# Designing a minibinder against a DUF4304 domain-containing protein

The target is a DUF4304 domain-containing protein from Rhodobacterales.

Target sequence: MRLLVMSKLIEVAMASKSRKLRKSFKLILEPAMAEAGYVVDCPNFRRDRGDTLDVVDIQFWKEGGAFILNVARYVGPLEGLNGFSVPRDRIEIGMLPALRQDRIGPTKSKRMEKLVGWYKFDDIWDDQDSLDKLSEEVVGLLPQLEAWLEDGSMTPNISPESSTYP

Starting binder: MSRELREEAAVLLFRILRDARRGDRTRVTAREVDRIRRFLRDGATEAEARFIRRVLRIYRRYFRR

Here is the predicted structure of the unmutated complex.
Amino acid sequence: MRLLVMSKLIEVAMASKSRKLRKSFKLILEPAMAEAGYVVDCPNFRRDRGDTLDVVDIQFWKEGGAFILNVARYVGPLEGLNGFSVPRDRIEIGMLPALRQDRIGPTKSKRMEKLVGWYKFDDIWDDQDSLDKLSEEVVGLLPQLEAWLEDGSMTPNISPESSTYP
Amino acid sequence: MSRELREEAAVLLFRILRDARRGDRTRVTAREVDRIRRFLRDGATEAEARFIRRVLRIYRRYFRR
């Protein structure tokens, strides 16, 4: 059916747009996270400290060309009244209460209507040098993440979820 | 083991809830949903079944209709 074919072509184009960035993350961001002690399960990262669990994910915008990092320090089980819990080595940040989460993004946004606080890469999606530079920029934010995990310090690139859109 | 099946179902169920809450496309595949349905049929307690049915209703509303 023509609608199904068009939907598939759009999905392939969007996947192709982020493919080079994901390769850049695999070569640059993932090793840096591993060196910092995270178990890498991209787009998810977990660092189990016993009493706490540091959880990060990379959230790509569903329309493509943008991403943001979600970060949390998790304390306690996810056991609920429904009888389920998620093992600590399988926890992903999207499973945690939102009020215990913040976001890593650029210090300011160039697009106000659709995306606030997200990294936008649709103008560099095919430029490997620019994508690698963006990946190194994200790695350069790891000290801000560590400060936030330590005591909740708000630094230029870390902001509440409520100050971003979507 | 029953614990392993239960844990896998939990991960998948919470991923569905995450994807719906974020307004994202789901990362949970149709085959994985079929595994949840099988667990519901064959292994779930009454409390688990109520939760699973609620999450599957969310899945149908947002992703599979």

Every structure here is computed, and every statement about binding rests on a prediction, not a measurement.

## Step 1: R15→H

What happens when histidine replaces R15 in the binder's first helix? The modelled interface deteriorates sharply. R15 packs against the target's E92 and forms a salt bridge with it, despite lying near the positively charged target R90. With histidine, the binder has no reliable predicted placement. This shorter, mostly neutral side chain probably cannot replace the bridge, and R15 stays.

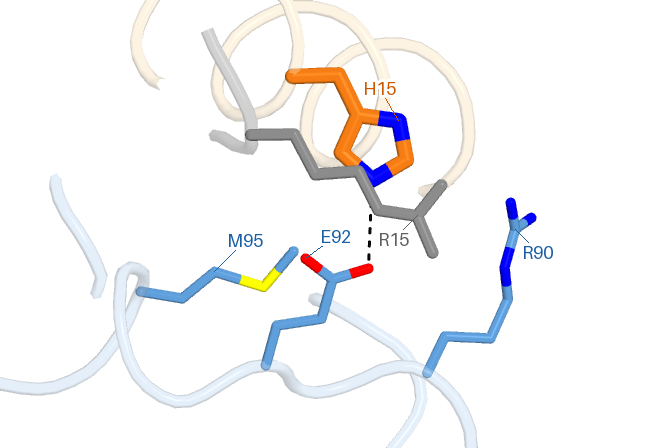
The binder's R15→H near target R90, E92 and M95, with the old side chain gray, the new one orange and target residues blue. In every panel, a dashed line is a polar contact in that particular model; only those that persist from model to model count as bonds in the text.

## Step 2: A47→E

How does glutamate fare at position 47, in the binder's third helix? Predicted affinity increases greatly, and this design becomes the running best. A47 only grazes target N82, and E47 makes no lasting target contact, so the site itself does not explain the gain. Elsewhere, binder F14 now packs against target L81 and F84, and binder R18 hydrogen-bonds to the backbone of target I93. The substitution may shift how the whole binder sits.

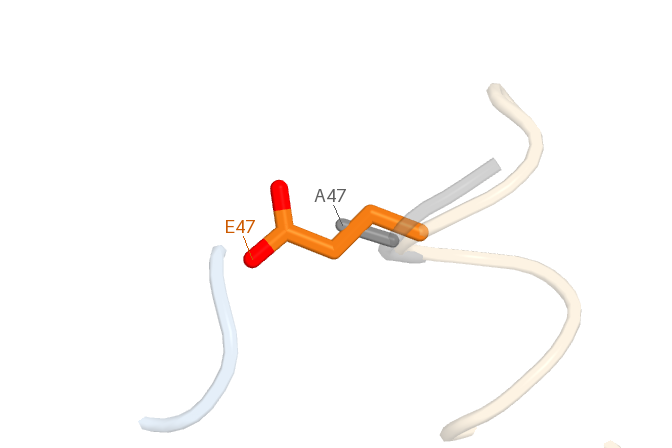
The binder's A47→E, with no target residue close enough to draw.

## Step 3: L5→E/E7→V

What do L5→E/E7→V do in the first helix? Predicted affinity is essentially unchanged, so neither is kept. Position 5 makes no steady target contact with either residue. V7 keeps the glutamate's packing against target P87 and adds target R90. Binder V11 trades target R90 for M95, and binder E47 gains a hydrogen bond to the backbone of target G83, but binder R6 and F14 lose target F84. The gains and losses may cancel.

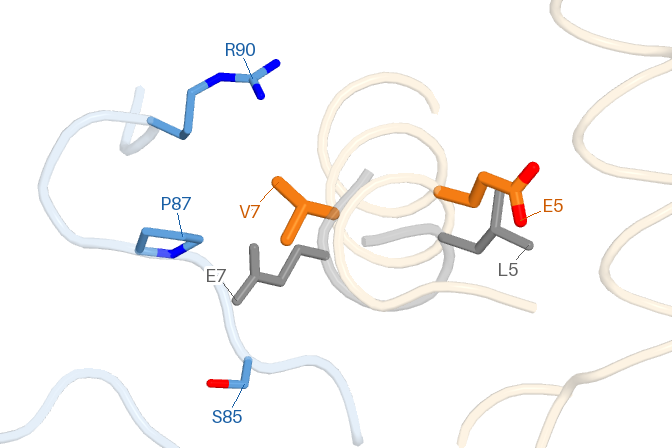
The binder's L5→E/E7→V, with target S85, P87 and R90.

## Step 4: V11→I/D24→Q

What follows from V11→I in the first helix, together with D24→Q in the loop after it? The pair underperforms in silico and is dropped. I11, larger than valine by one carbon, keeps target R90 and also reaches M95. Q24 gives up the aspartate's hydrogen bond to target Q59, instead bonding to the backbone of target F60 and packing against K62. Binder F14 loses target F84 and V86, and binder R18 loses its bond to target I93. This step alone cannot assign the cost to either substitution.

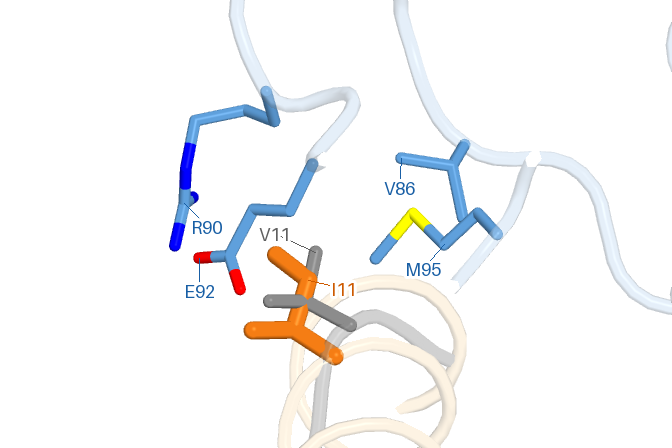
The binder's V11→I, with target V86, R90, E92 and M95.

## Step 5: V11→I

How does V11→I behave alone? Predicted affinity decreases, and valine stays. I11 again adds target M95 to its contact with R90, but the binder's F14, R15 and R18 lose their respective packing on target F84, packing on E92 and hydrogen bond to I93. In this design, the extra bulk may nudge the helix out of position.

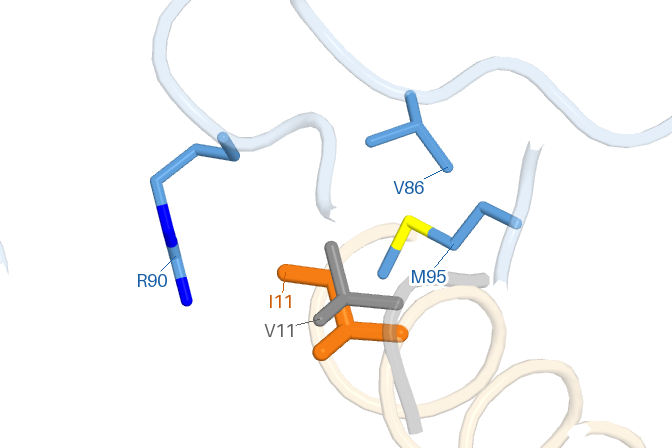
The binder's V11→I, with target V86, R90 and M95.

## Step 6: D24→Q

And what of D24→Q alone? It underperforms the running best by a wide margin in silico. The hydrogen bond to target Q59 again gives way to one with the F60 backbone. Binder F14 loses target L81 and F84, and binder R15 stops packing on target E92. The short, charged aspartate may help position the loop here, and it is retained. The penalty exceeds that of step 4, so these substitutions do not simply add.

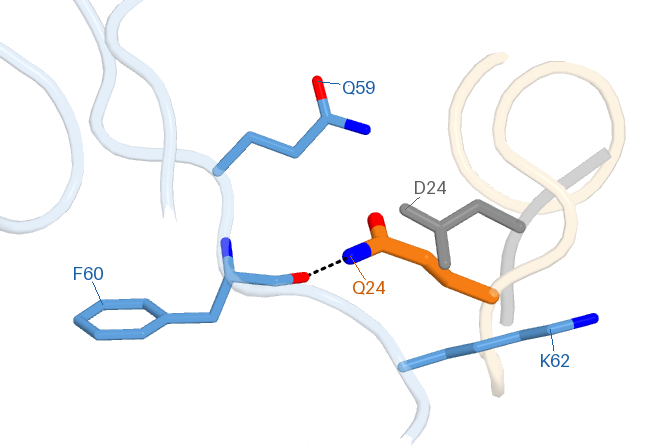
The binder's D24→Q, with target Q59, F60 and K62.

## Step 7: V33→L

What is the effect of V33→L in the binder's second helix? The modelled interface deteriorates greatly, and valine is kept. Neither residue contacts the target steadily, yet binder R18 loses its bond to target I93 and binder R25 its packing on target K62. Leucine might disturb the binder's own packing, but the contacts do not establish a cause.

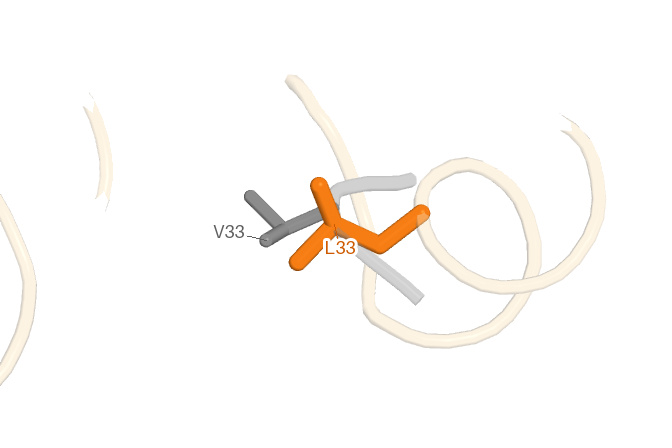
The binder's V33→L, with no target residue near enough to show.

## Step 8: D24→L

How does leucine compare with aspartate at loop position 24? Predicted affinity decreases steeply, so D24 remains. Leucine's side chain cannot form the hydrogen bond to target Q59, and the model no longer places the binder with confidence. Together with step 6, this suggests that the current design depends on the aspartate.

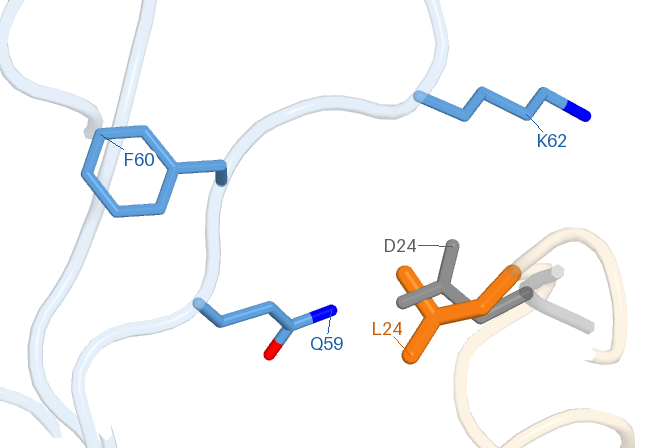
The binder's D24→L, with target Q59, F60 and K62.

## Step 9: D24→Q/E48→Q

What happens when D24→Q is joined by E48→Q in the third helix? The pair performs on a par with the running best in silico and is not adopted. Q24 again exchanges target Q59 for the F60 backbone and K62. Where E48 simply packs on target F84, Q48 also packs on G83 and hydrogen-bonds to its backbone. Binder E47 engages G83 too, although binder R6 and F14 lose target F84.

Since D24→Q alone is so costly, E48→Q appears to compensate. Glutamine's amide can donate a hydrogen bond to a backbone carbonyl, which a charged glutamate cannot.

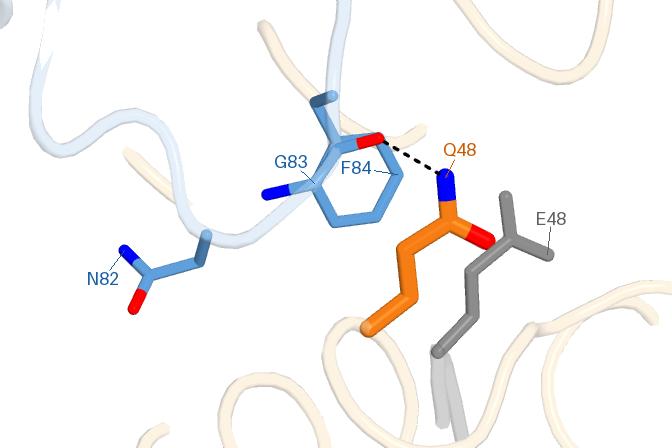
The binder's E48→Q, with target N82, G83 and F84.

## Step 10: E7→V/E48→Q

What comes of combining E7→V with E48→Q? This design outperforms the running best in silico and takes its place. V7 adds target R90 to the existing contact with P87, while Q48 keeps target F84 and both packs on and hydrogen-bonds to G83. Binder E47 also bonds to the G83 backbone.

The salt bridge to target R90 passes from binder E8 to E4, binder V11 moves from target R90 to M95, and binder R6 loses target F84. Valine plausibly suits the nonpolar proline ring and arginine stem, and glutamine the exposed backbone. Neither substitution is tested alone, so the gain belongs to the pair.

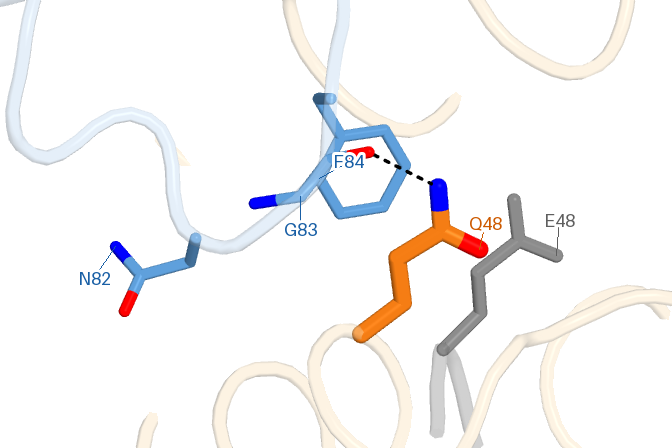
The binder's E48→Q, with target N82, G83 and F84.

## Step 11: F14→M

What does methionine do in place of F14 in the first helix? The modelled interface deteriorates, and F14 stays. Both side chains pack against target L81 and M95, though binder E4 loses its salt bridge to target R90. A rigid aromatic ring may fill this hydrophobic site better than a flexible chain.

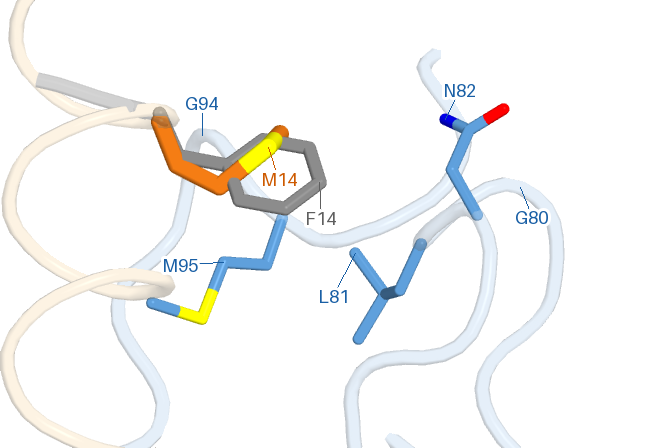
The binder's F14→M, with target G80, L81, N82, G94 and M95.

## Step 12: V11→I/D24→Q

How do V11→I/D24→Q fare in the current running best? Predicted affinity holds about level, and the pair is not kept. I11 adds target R90 to M95. D24 now only brushes target K62, while Q24 bonds to the backbone of target F60. Binder V7 loses target R90, and binder G23 loses its backbone bond to target K62. Unlike in step 4, D24 has no bond to target Q59 to give up, which may explain the tolerance.

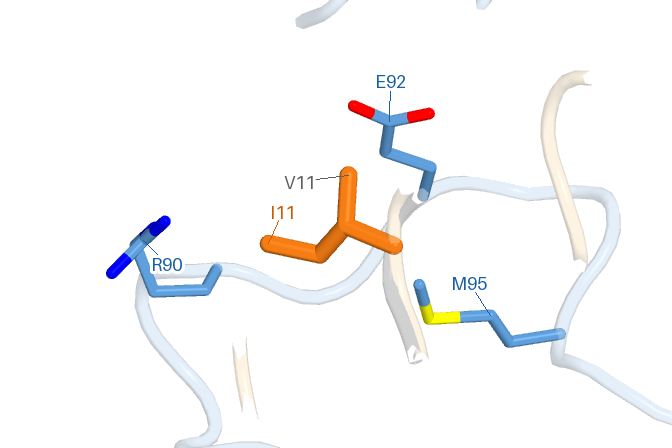
The binder's V11→I, with target R90, E92 and M95.

## Step 13: V11→I

What does V11→I do by itself in this design? The modelled interface is about as good as before, so V11 remains. Isoleucine keeps target M95 and adds R90, this time without the neighbouring losses of step 5. The same substitution can thus be costly in one design and neutral in another.

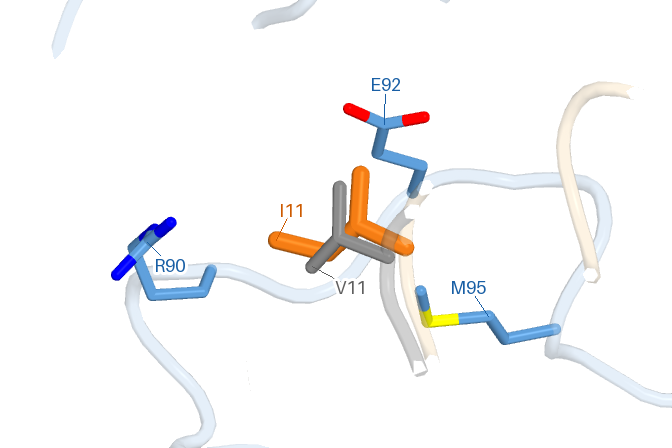
The binder's V11→I, with target R90, E92 and M95.

## Step 14: R54→H

What is the result of R54→H in the third helix? It makes little difference to predicted affinity and is not adopted. R54 hydrogen-bonds to target N82 in the starting design but now merely skims it, and H54 has no persistent target contact. There appears to be little left to lose here.

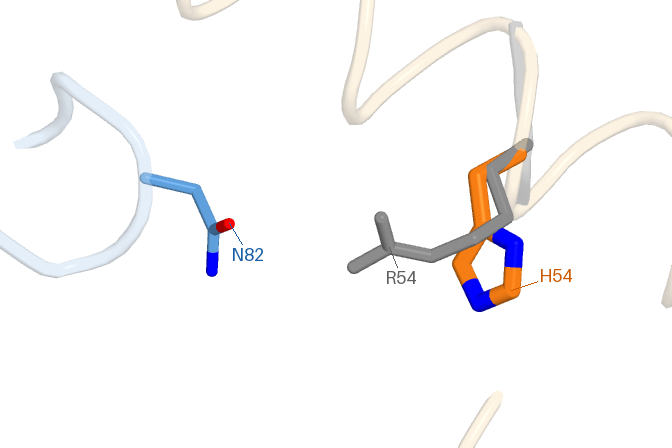
The binder's R54→H, with target N82.

## Step 15: V11→I/R15→K

How does V11→I perform alongside R15→K? The combination underperforms heavily in silico and is discarded. I11 again contacts target R90 and M95, but K15 hardly reaches target E92, and that salt bridge disappears. Binder V7 loses target R90, while binder R25 gains a salt bridge to target E11.

Because V11→I alone is neutral, lysine is the likely cause. It keeps the positive charge but lacks arginine's reach and broad hydrogen-bonding group.

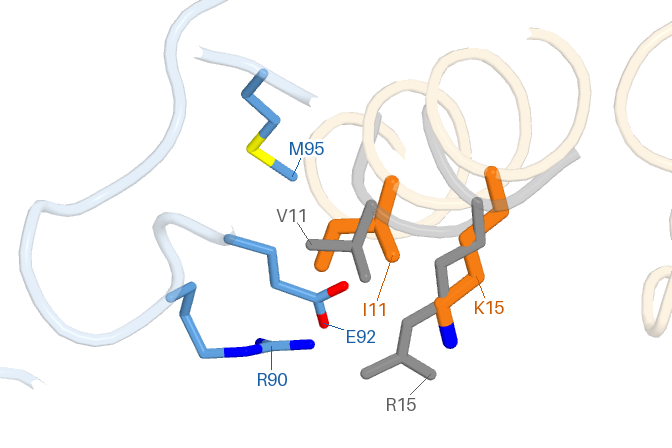
The binder's V11→I/R15→K, with target R90, E92 and M95.

## Step 16: G23→W

What happens when tryptophan replaces G23 in the binder's loop? Predicted affinity stays about the same, and glycine is retained. Both residues hydrogen-bond to target K62 through their backbone, so the side chain need not take part. The large ring adds no target contact.

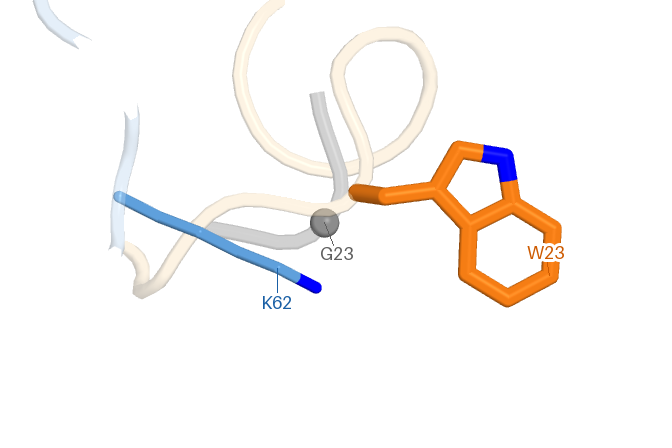
The binder's G23→W, with target K62.

## Step 17: R15→L

How does leucine fare at position 15? The modelled interface deteriorates severely, and R15 stays. Leucine cannot form the salt bridge to target E92, and no dependable binding arrangement is predicted. With the histidine and lysine results, this suggests that the site needs both arginine's charge and its shape.

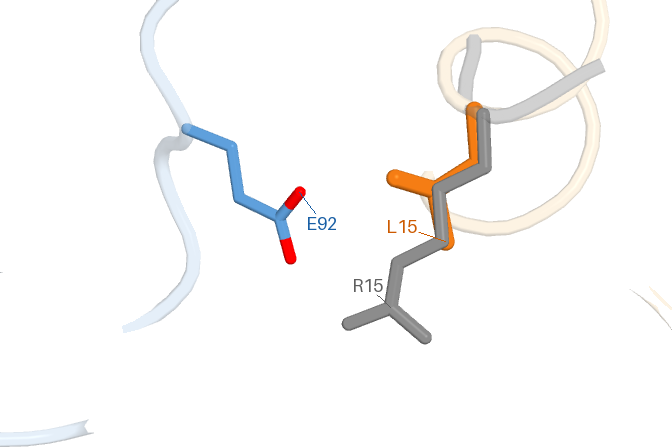
The binder's R15→L, with target E92.

## What this target wants from a binder

The best design overall comes from step 10 and carries E7→V/A47→E/E48→Q. It far outperforms the starting binder in silico, and its interface is predicted with confidence.

Final binder: MSRELRVEAAVLLFRILRDARRGDRTRVTAREVDRIRRFLRDGATEEQARFIRRVLRIYRRYFRR

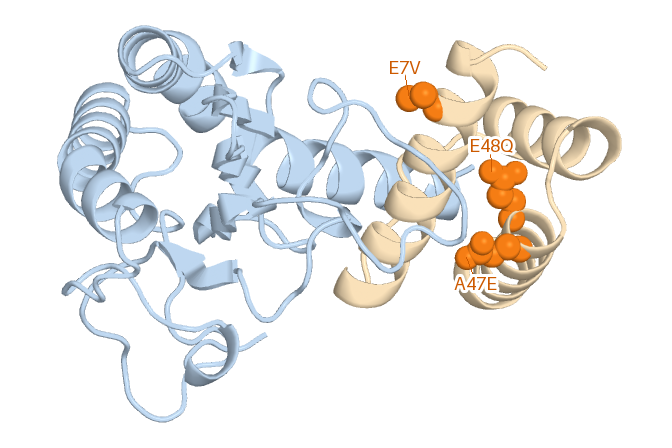
The whole final complex, with the target pale blue, the binder pale orange and the side chains that differ from the start as orange spheres.

The predictions favor hydrophobic side chains around the target's F84, supplied by binder A10, L13, F39, F51 and I52, although these positions are never varied. Against target L81 and M95, they prefer phenylalanine to methionine at binder position 14. Valine suffices at position 11, where isoleucine brings no benefit.

Among polar residues, the predictions most clearly favor arginine at binder position 15, facing target E92. They also favor glutamate at 47 and the pairing of valine at 7 with glutamine at 48. V7 lies against target P87 and R90, while E47 and Q48 bond to the backbone of target G83. Further modelled salt bridges join binder E4, R21 and R22 to target R90, E161 and D57, respectively.

The predictions argue against histidine, lysine or leucine at binder position 15, and against leucine at 24 or 33. Glutamine at 24 is risky where aspartate bonds to target Q59. Positions 23 and 54 tolerate the substitutions tried, but gain nothing from them.